Minibinder designs against glycine cleavage system protein H from Nocardia

An arginine stood out at the binding site on Nocardia glycine cleavage system protein H, its long, charged side chain projecting from a strand near hydrophobic residues and proline-bearing loops. All structures and binding outcomes described here were computed, and none was measured.

The target sequence, possibly a single domain of the protein, was: MQVHQLPIDRAYTGKHLWVALAPGEGFADSPLRVGLTAAAVPDRAVAALRLPPIRSIVDAGVACGAVRMADGSEFAIHAPIGGLVTIHNAAALEQPELLAQDPFHAGWLFAVLPAPGSSSDGLLTHTRYLEELRTVTR

The starting minibinder of 69 residues was: GARNMSRKSLRVLRAMLEEAMAERDLSDVEFLIRFVRSYLDYARERGEDVPDVEDLFRDLEEGRRELAR

The predicted pose of the binder on its target:
């Protein structure tokens, strides 16, 4: 329903994560924030959030954390890029409902400094991610 | 390219070193050494000059030696 809220200044994954990497921006220049898209947390209350430890390495596409919904269901957070976890969003840990209320701004999760030699090749543009959302909702 | 780590990234890594030294956490310093070494190795393989990262690596090694005493 709210798929038209997708920011154009992000890259995406098929597991409904975004990276704060705009088209044409250099990859691996600075820590990049990551978060969930609205499609990851539709209409359901988020109860808890587990993030990868600060000062740990995450690998692109690999489960590194989890989101628990108020109904008791849980899904994994799959890191959208590989690298060093530099900081958590303390506000989201304290108030996990931010993930559903404002997923693209206040509801970010953690920042990753990309590993040397890593690339953005596995990330989807805004347009490609939107196309994937539309095919799922047919 | 990745010729130079950004100023923001360098500040973050130096803050992590400062925190590890204050807590005397040798394993965190050794972790940071491994991460920064991998960046240096990547840059050297490409022939890139990264003096700010080399300076950081030197400071990390000094920190490790201090905590290992």
């Amino acid at each position: 329903m709210q798929v038209h809220q997708l920011p154009i200044d992000r890259a995406y994954t098929g597991k409904h994560l975004w990276v704060a990497l705009a088209p044409g921006e250099g990859f691996a220049d600075s820590p990049l924030r990551v978060g969930l898209t609205a499609a990851a947390v539709p209409d359901r209350a988020v109860a808890a959030l587990r993030l990868p430890p600060i000062r740990s390495i995450v690998d692109a596409g690999v489960a590194c954390g989890a989101v628990r919904m108020a109904d008791g269901s849980e899904f994994a957070i799959h890191a959208p890029i590989g690298g060093l976890v530099t900081i958590h969003n303390a506000a989201a840990l304290e108030q996990p409902e931010l993930l559903a209320q404002d997923p693209f701004h206040a509801g970010w999760l953690f920042a990753v400094l990309p590993a040397p030699g890593s690339s953005s090749d596995g990330l989807l543009t805004h347009t490609r991610y939107l196309e994937e959302l539309r095919t799922v909702t047919r | 390219g990745a010729r130079n780590m950004s100023r923001k990234s360098l500040r973050v890594l130096r803050a992590m070193l400062e925190e590890a030294m204050a807590e005397r956490d040798l394993s965190d310093v050794e972790f940071l050494i491994r991460f920064v070494r991998s960046y240096l190795d990547y840059a050297r393989e490409r022939g890139e000059d990264v003096p700010d990262v080399e300076d950081l690596f030197r400071d990390l090694e000094e920190g490790r030696r201090e905590l290992a005493r």

In the starting model the arginine, target R55, formed salt bridges with binder E19 in helix 1 and D28 in helix 2. Binder F31 and F35 covered target I57 and L84, while binder Y39 and Y42 rested against target P116. Each design was made from the best one so far, the incumbent, and compared with it. All replacements were in the binder.

The first design combined S to N at position 6 with F to K at position 35, and was far inferior by the score. Loop residue S6 had hydrogen-bonded to the backbone of target D29, and F35 had lain against target I57, L84 and L113. The variant could not be placed reliably. A charge on that hydrophobic patch was a plausible cause, though neither replacement was tested alone.

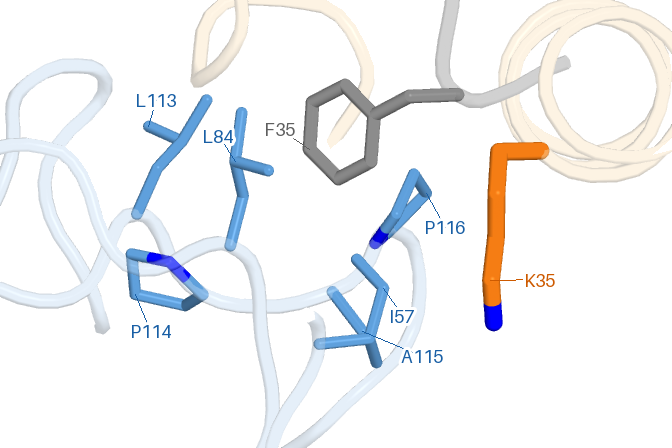
F to K at position 35 near target I57, L84 and L113, with the old side chain in gray, the new one in orange and target residues in blue. Only one of the repeated predictions is pictured each time, with dashes for its possible hydrogen bonds; the text goes by what most predictions agree on, which may be fewer bonds.

K to F at position 8, together with F to S at position 35, also proved far inferior. K8 in helix 1 had touched target P31, and again no dependable binding arrangement emerged. Both designs had put a polar residue at position 35, suggesting that the patch needed a nonpolar partner.

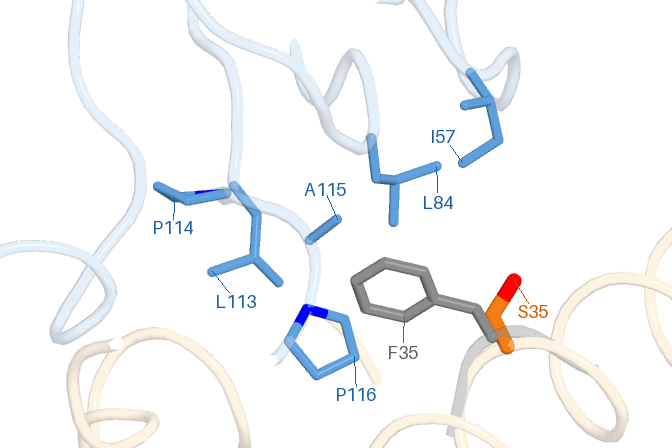
F to S at position 35 near target I57, L84 and L113, with the variant laid onto the earlier design's pose.

Pairing M to H at position 16 with S to K at position 38 gave a far inferior design. M16 in helix 1 had contacted target R55 and T86, while S38 in helix 2 had only grazed target P116. The new pose was too uncertain to show which replacement did the harm.

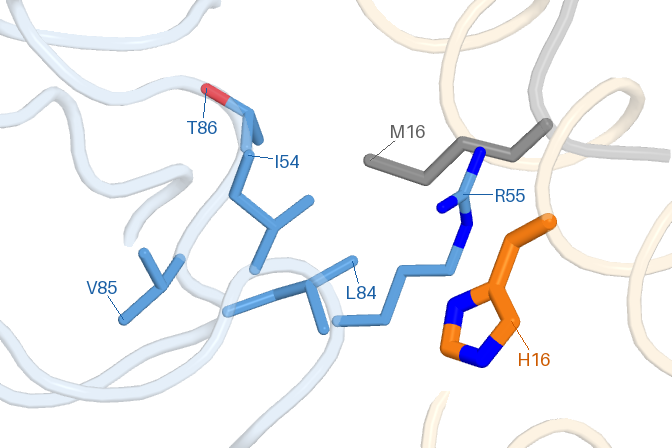
M to H at position 16 beside target R55, L84 and T86.

With M to Y at position 16 and F to V at position 35, the design was about level with the incumbent. Y16 lay against target R55 and hydrogen-bonded to the T86 backbone. V35 scarcely reached target L84, but binder Y39 gained contact with target L113 and a hydrogen bond to the P114 backbone. These gains may have offset the smaller, still nonpolar valine. The starting design remained the incumbent.

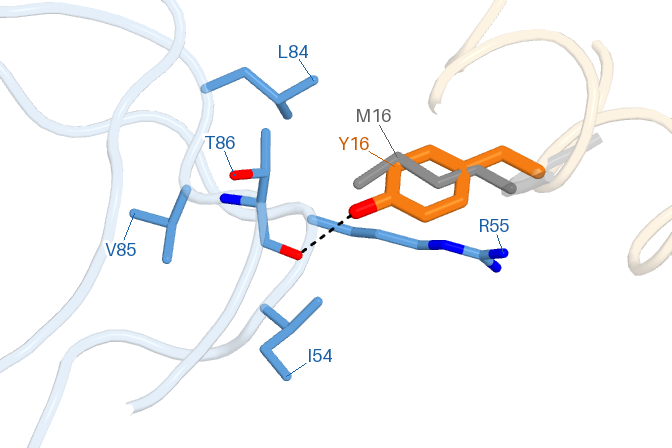
M to Y at position 16 beside target R55, L84 and T86.

M to L at position 5 and Y to W at position 39 made a design far superior by the score. In the opening loop, M5 had brushed target D29, whereas L5 reached the hydrophobic target L113. W39 kept the contact with target P116, added A28 and A115, and hydrogen-bonded to the P114 backbone. Binder S9 gained a hydrogen bond to the backbone of target A28, while binder S6 lost its backbone pairing with target D29. Broader nonpolar contact may have helped, but neither replacement could take the credit alone. Both were carried forward.

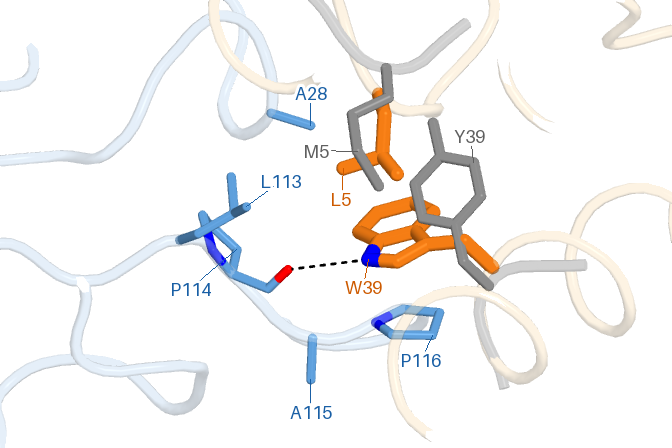
Y to W at position 39 and M to L at position 5, with target A28 and L113 through P116.

S to A at position 38 left the score essentially unchanged and was not kept. Both side chains touched target P116, so the serine hydroxyl appeared to add little.

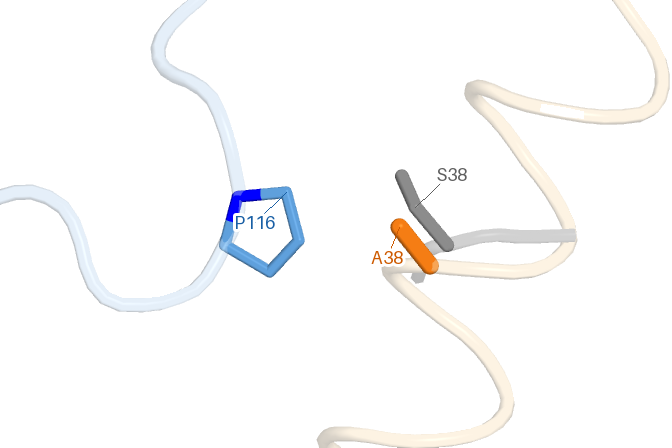
S to A at position 38 next to target P116.

A design carrying R to A at position 11 and Y to E at position 42 was far inferior. Position 11 had no lasting target contact in either form. Y42 in helix 2 had covered target P116 and G117, but glutamate reached only P116, and binder F31 lost target S56. Trading an aromatic ring, which suits the face of a proline, for a charge seemed the likelier cause.

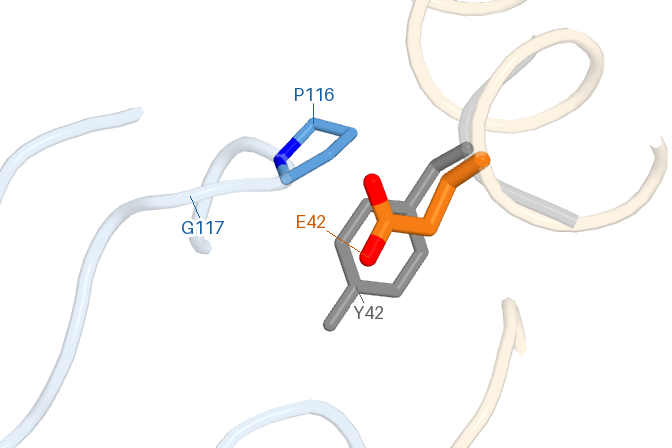
Y to E at position 42 beside target P116 and G117.

Changing K to H at position 8 was inferior by the score. Histidine kept the lysine's contact with target S30 and added P31. Binder V12 lost its own contact with that proline, although binder M16 regained target T86. This exchange did not clearly explain the decline.

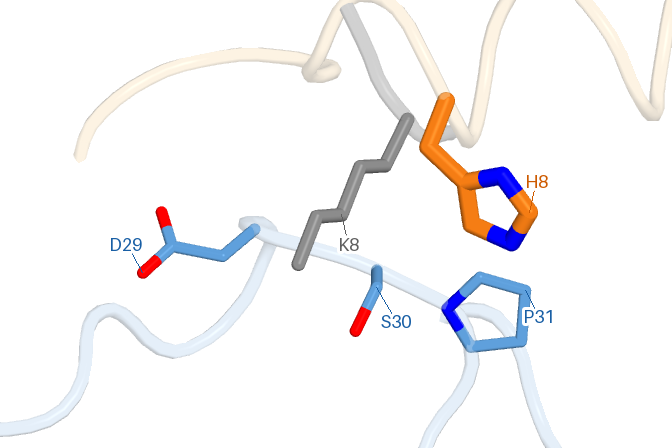
K to H at position 8 near target D29, S30 and P31.

M to L at position 16 came with D to S at position 28, and the result was superior to the incumbent. M16 had touched target R55 and L84, while L16 touched R55 and T86. S28 replaced the salt bridge to target R55 with a hydrogen bond, and binder D25, in a loop, formed a new salt bridge to it. Binder A20 also met the arginine and binder L32 reached target L84, though F31 and F35 gave up some contact. A better fit around R55 may have accounted for the gain. Both replacements entered the incumbent.

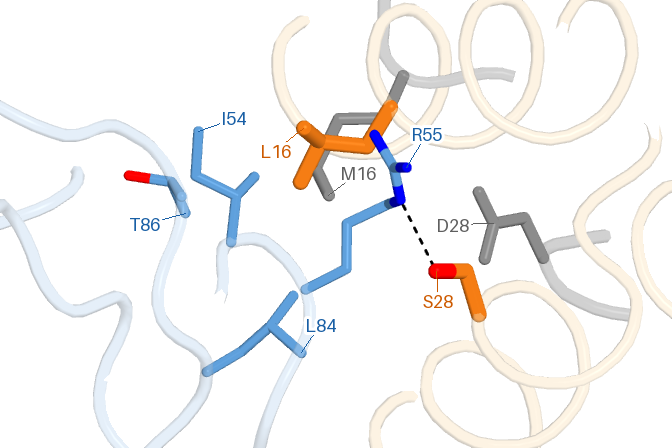
M to L at position 16 and D to S at position 28, with target I54, R55, L84 and T86.

On its own, L to F at position 16 was far inferior. The ring added target I54 and L84 to the leucine's contacts, but binder K8, V12 and A20 lost target S30, P31 and R55, respectively. It may have nudged helix 1 out of place. Tyrosine had been tolerated here alongside the small V35, so the room for a ring probably depended on its surroundings.

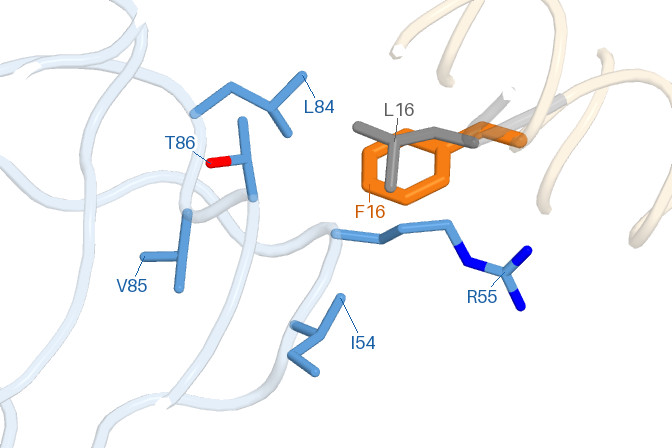
L to F at position 16 among target I54, R55, L84 and T86.

F to T at position 31 was superior by the score and was carried forward. Threonine touched target I57, as phenylalanine had. Binder F35 regained its contact with that isoleucine, while binder K8 lost target S30. The smaller side chain may have let F35, one helical turn away, settle onto the hydrophobic patch.

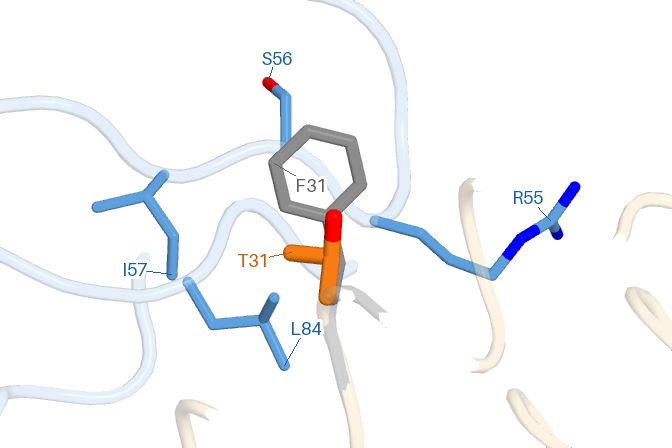
F to T at position 31 near target R55, S56, I57 and L84.

S to D at position 28 plus G to A at position 63 scored on a par with the incumbent, which stayed. Aspartate restored a salt bridge to target R55, but binder D25 lost its own, so one charge pair apparently stood in for another. Position 63 in helix 3 made no regular contact with the target either way.

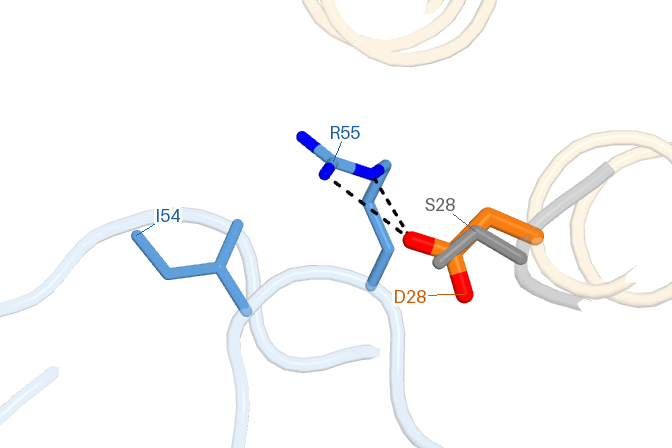
S to D at position 28 beside target I54 and R55.

The design with W to Y at position 39 and L to V at position 40 was comparable by the score and was not adopted. Tyrosine preserved the hydrogen bond to the backbone of target P114 and the contacts with A115 and P116. Neither residue at position 40 engaged the target. Binder A2 gained backbone hydrogen bonds with target G117 and S118, without evident net benefit.

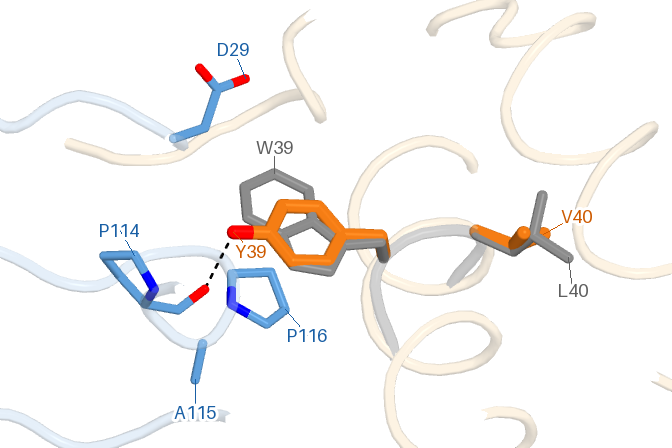
W to Y at position 39 and L to V at position 40, with target D29 and P114 through P116.

Combining S to Y at position 28 with T to K at position 31 produced a far inferior design. Y28 lay against target R55 and hydrogen-bonded to its backbone, and K31 still touched target I57. However, binder V12, L16 and A20 lost target P31, T86 and R55, respectively. Added bulk, or a positive charge near the arginine, may have unsettled helix 1.

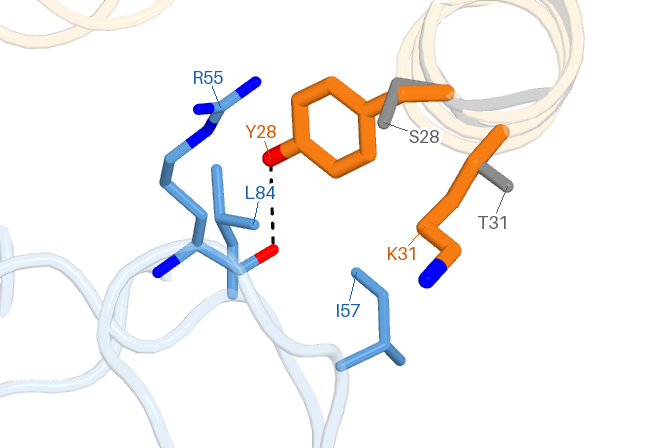
S to Y at position 28 and T to K at position 31 near target R55, I57 and L84, with the old binder laid onto the new pose.

L to S at position 5 with L to T at position 16 was inferior. L5 had by then only skimmed target L113, and serine touched target D29 instead. T16 kept target R55 but not T86, and binder V12, A20 and S38 also lost contacts. Less nonpolar coverage was a reasonable explanation, though the two replacements could not be separated.

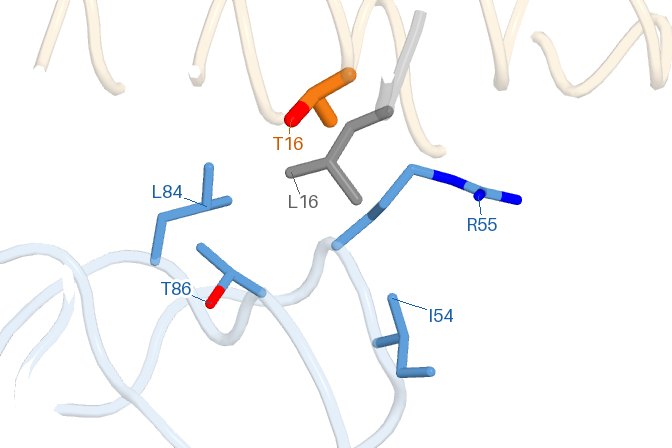
L to T at position 16 near target I54, R55, L84 and T86.

G to A at position 1 made no appreciable difference and was not retained. Glycine had made only glancing contact with target F27, and alanine had no consistent partner.

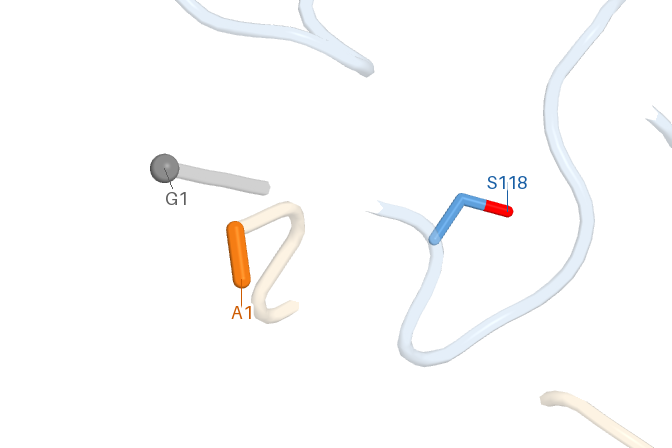
G to A at position 1 with target S118, the old binder laid onto the new pose.

Tried alone, W to Y at position 39 roughly matched the incumbent, so tryptophan stayed. Either ring touched target A115 and P116 and hydrogen-bonded to the P114 backbone, and with tyrosine binder A2 again paired with target G117 and S118. Tryptophan was thus dispensable in this setting, a reason not to assign it the whole of the large gain it had shared with L5.

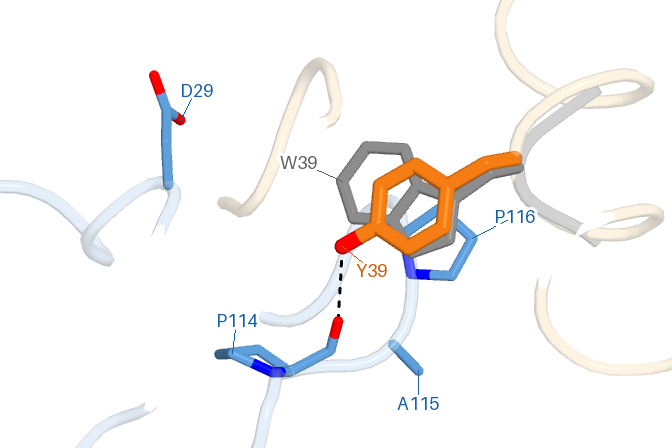
W to Y at position 39 near target D29, P114, A115 and P116.

A to E at position 2 was neither superior nor inferior by the score, and the incumbent stood. Neither residue at this loop position stayed in contact with the target, which probably explained why the charge was tolerated.

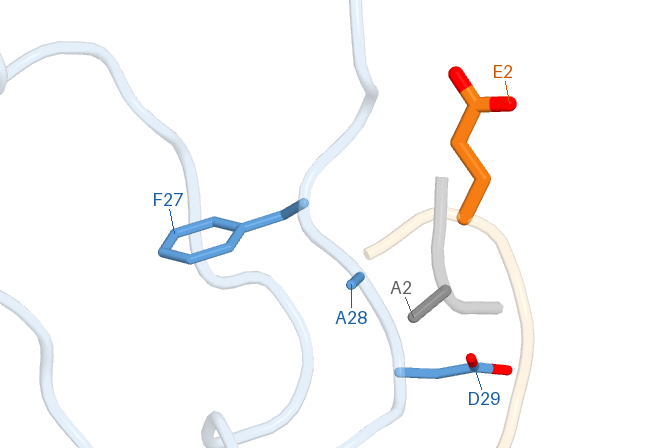
A to E at position 2 with target F27, A28 and D29.

S to N at position 28 and T to G at position 31 yielded an inferior design. Asparagine touched target R55 without the serine's hydrogen bond, and glycine gave up the contact with target I57. The arginine also lost its salt bridge with binder D25 and its contact with binder A20. These losses, or glycine's tendency to destabilize helices, could have been responsible.

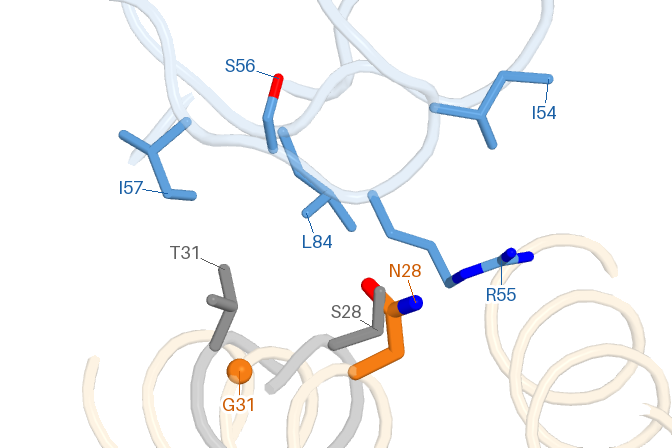
S to N at position 28 and T to G at position 31, with target I54 through I57 and L84.

The best design overall carried M to L at position 5, M to L at position 16, D to S at position 28, F to T at position 31 and Y to W at position 39. It was far superior to the start by the score, and its interface was predicted with confidence.

Its sequence was: GARNLSRKSLRVLRALLEEAMAERDLSSVETLIRFVRSWLDYARERGEDVPDVEDLFRDLEEGRRELAR

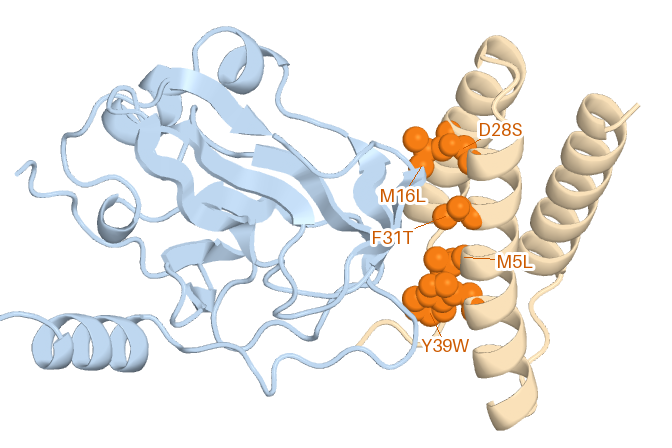
The whole final complex, with the target in pale blue, the binder in pale orange and side chains that differ from the start as orange spheres.

The predictions favored a binder that covered the target's hydrophobic strand residues with nonpolar side chains. Binder F35 was central, reaching target I57, L84 and L113, with support from binder L13 and L32. Valine at position 35 was tolerated in one pairing, whereas designs with lysine or serine there fared very poorly. Along the target loop around P116, the favored arrangement had a hydrogen-bonding aromatic, W or Y, at binder position 39, tyrosine at 42 and a small residue at 38. Leucine at position 5 accompanied a large gain, although its share was never isolated.

Around target R55, the predictions favored the acidic binder residues E19, E23 and D25, with leucine at position 16, serine or aspartate at 28, and a compact threonine at 31 against target I57. They disfavored phenylalanine in place of L16 and histidine in place of K8. Paired replacements, which gave less certain evidence, also argued against histidine or threonine at 16, tyrosine or asparagine at 28, lysine or glycine at 31, and glutamate at 42. Extra contacts from one side chain did not improve predicted binding when they came at the expense of contacts along the rest of helix 1.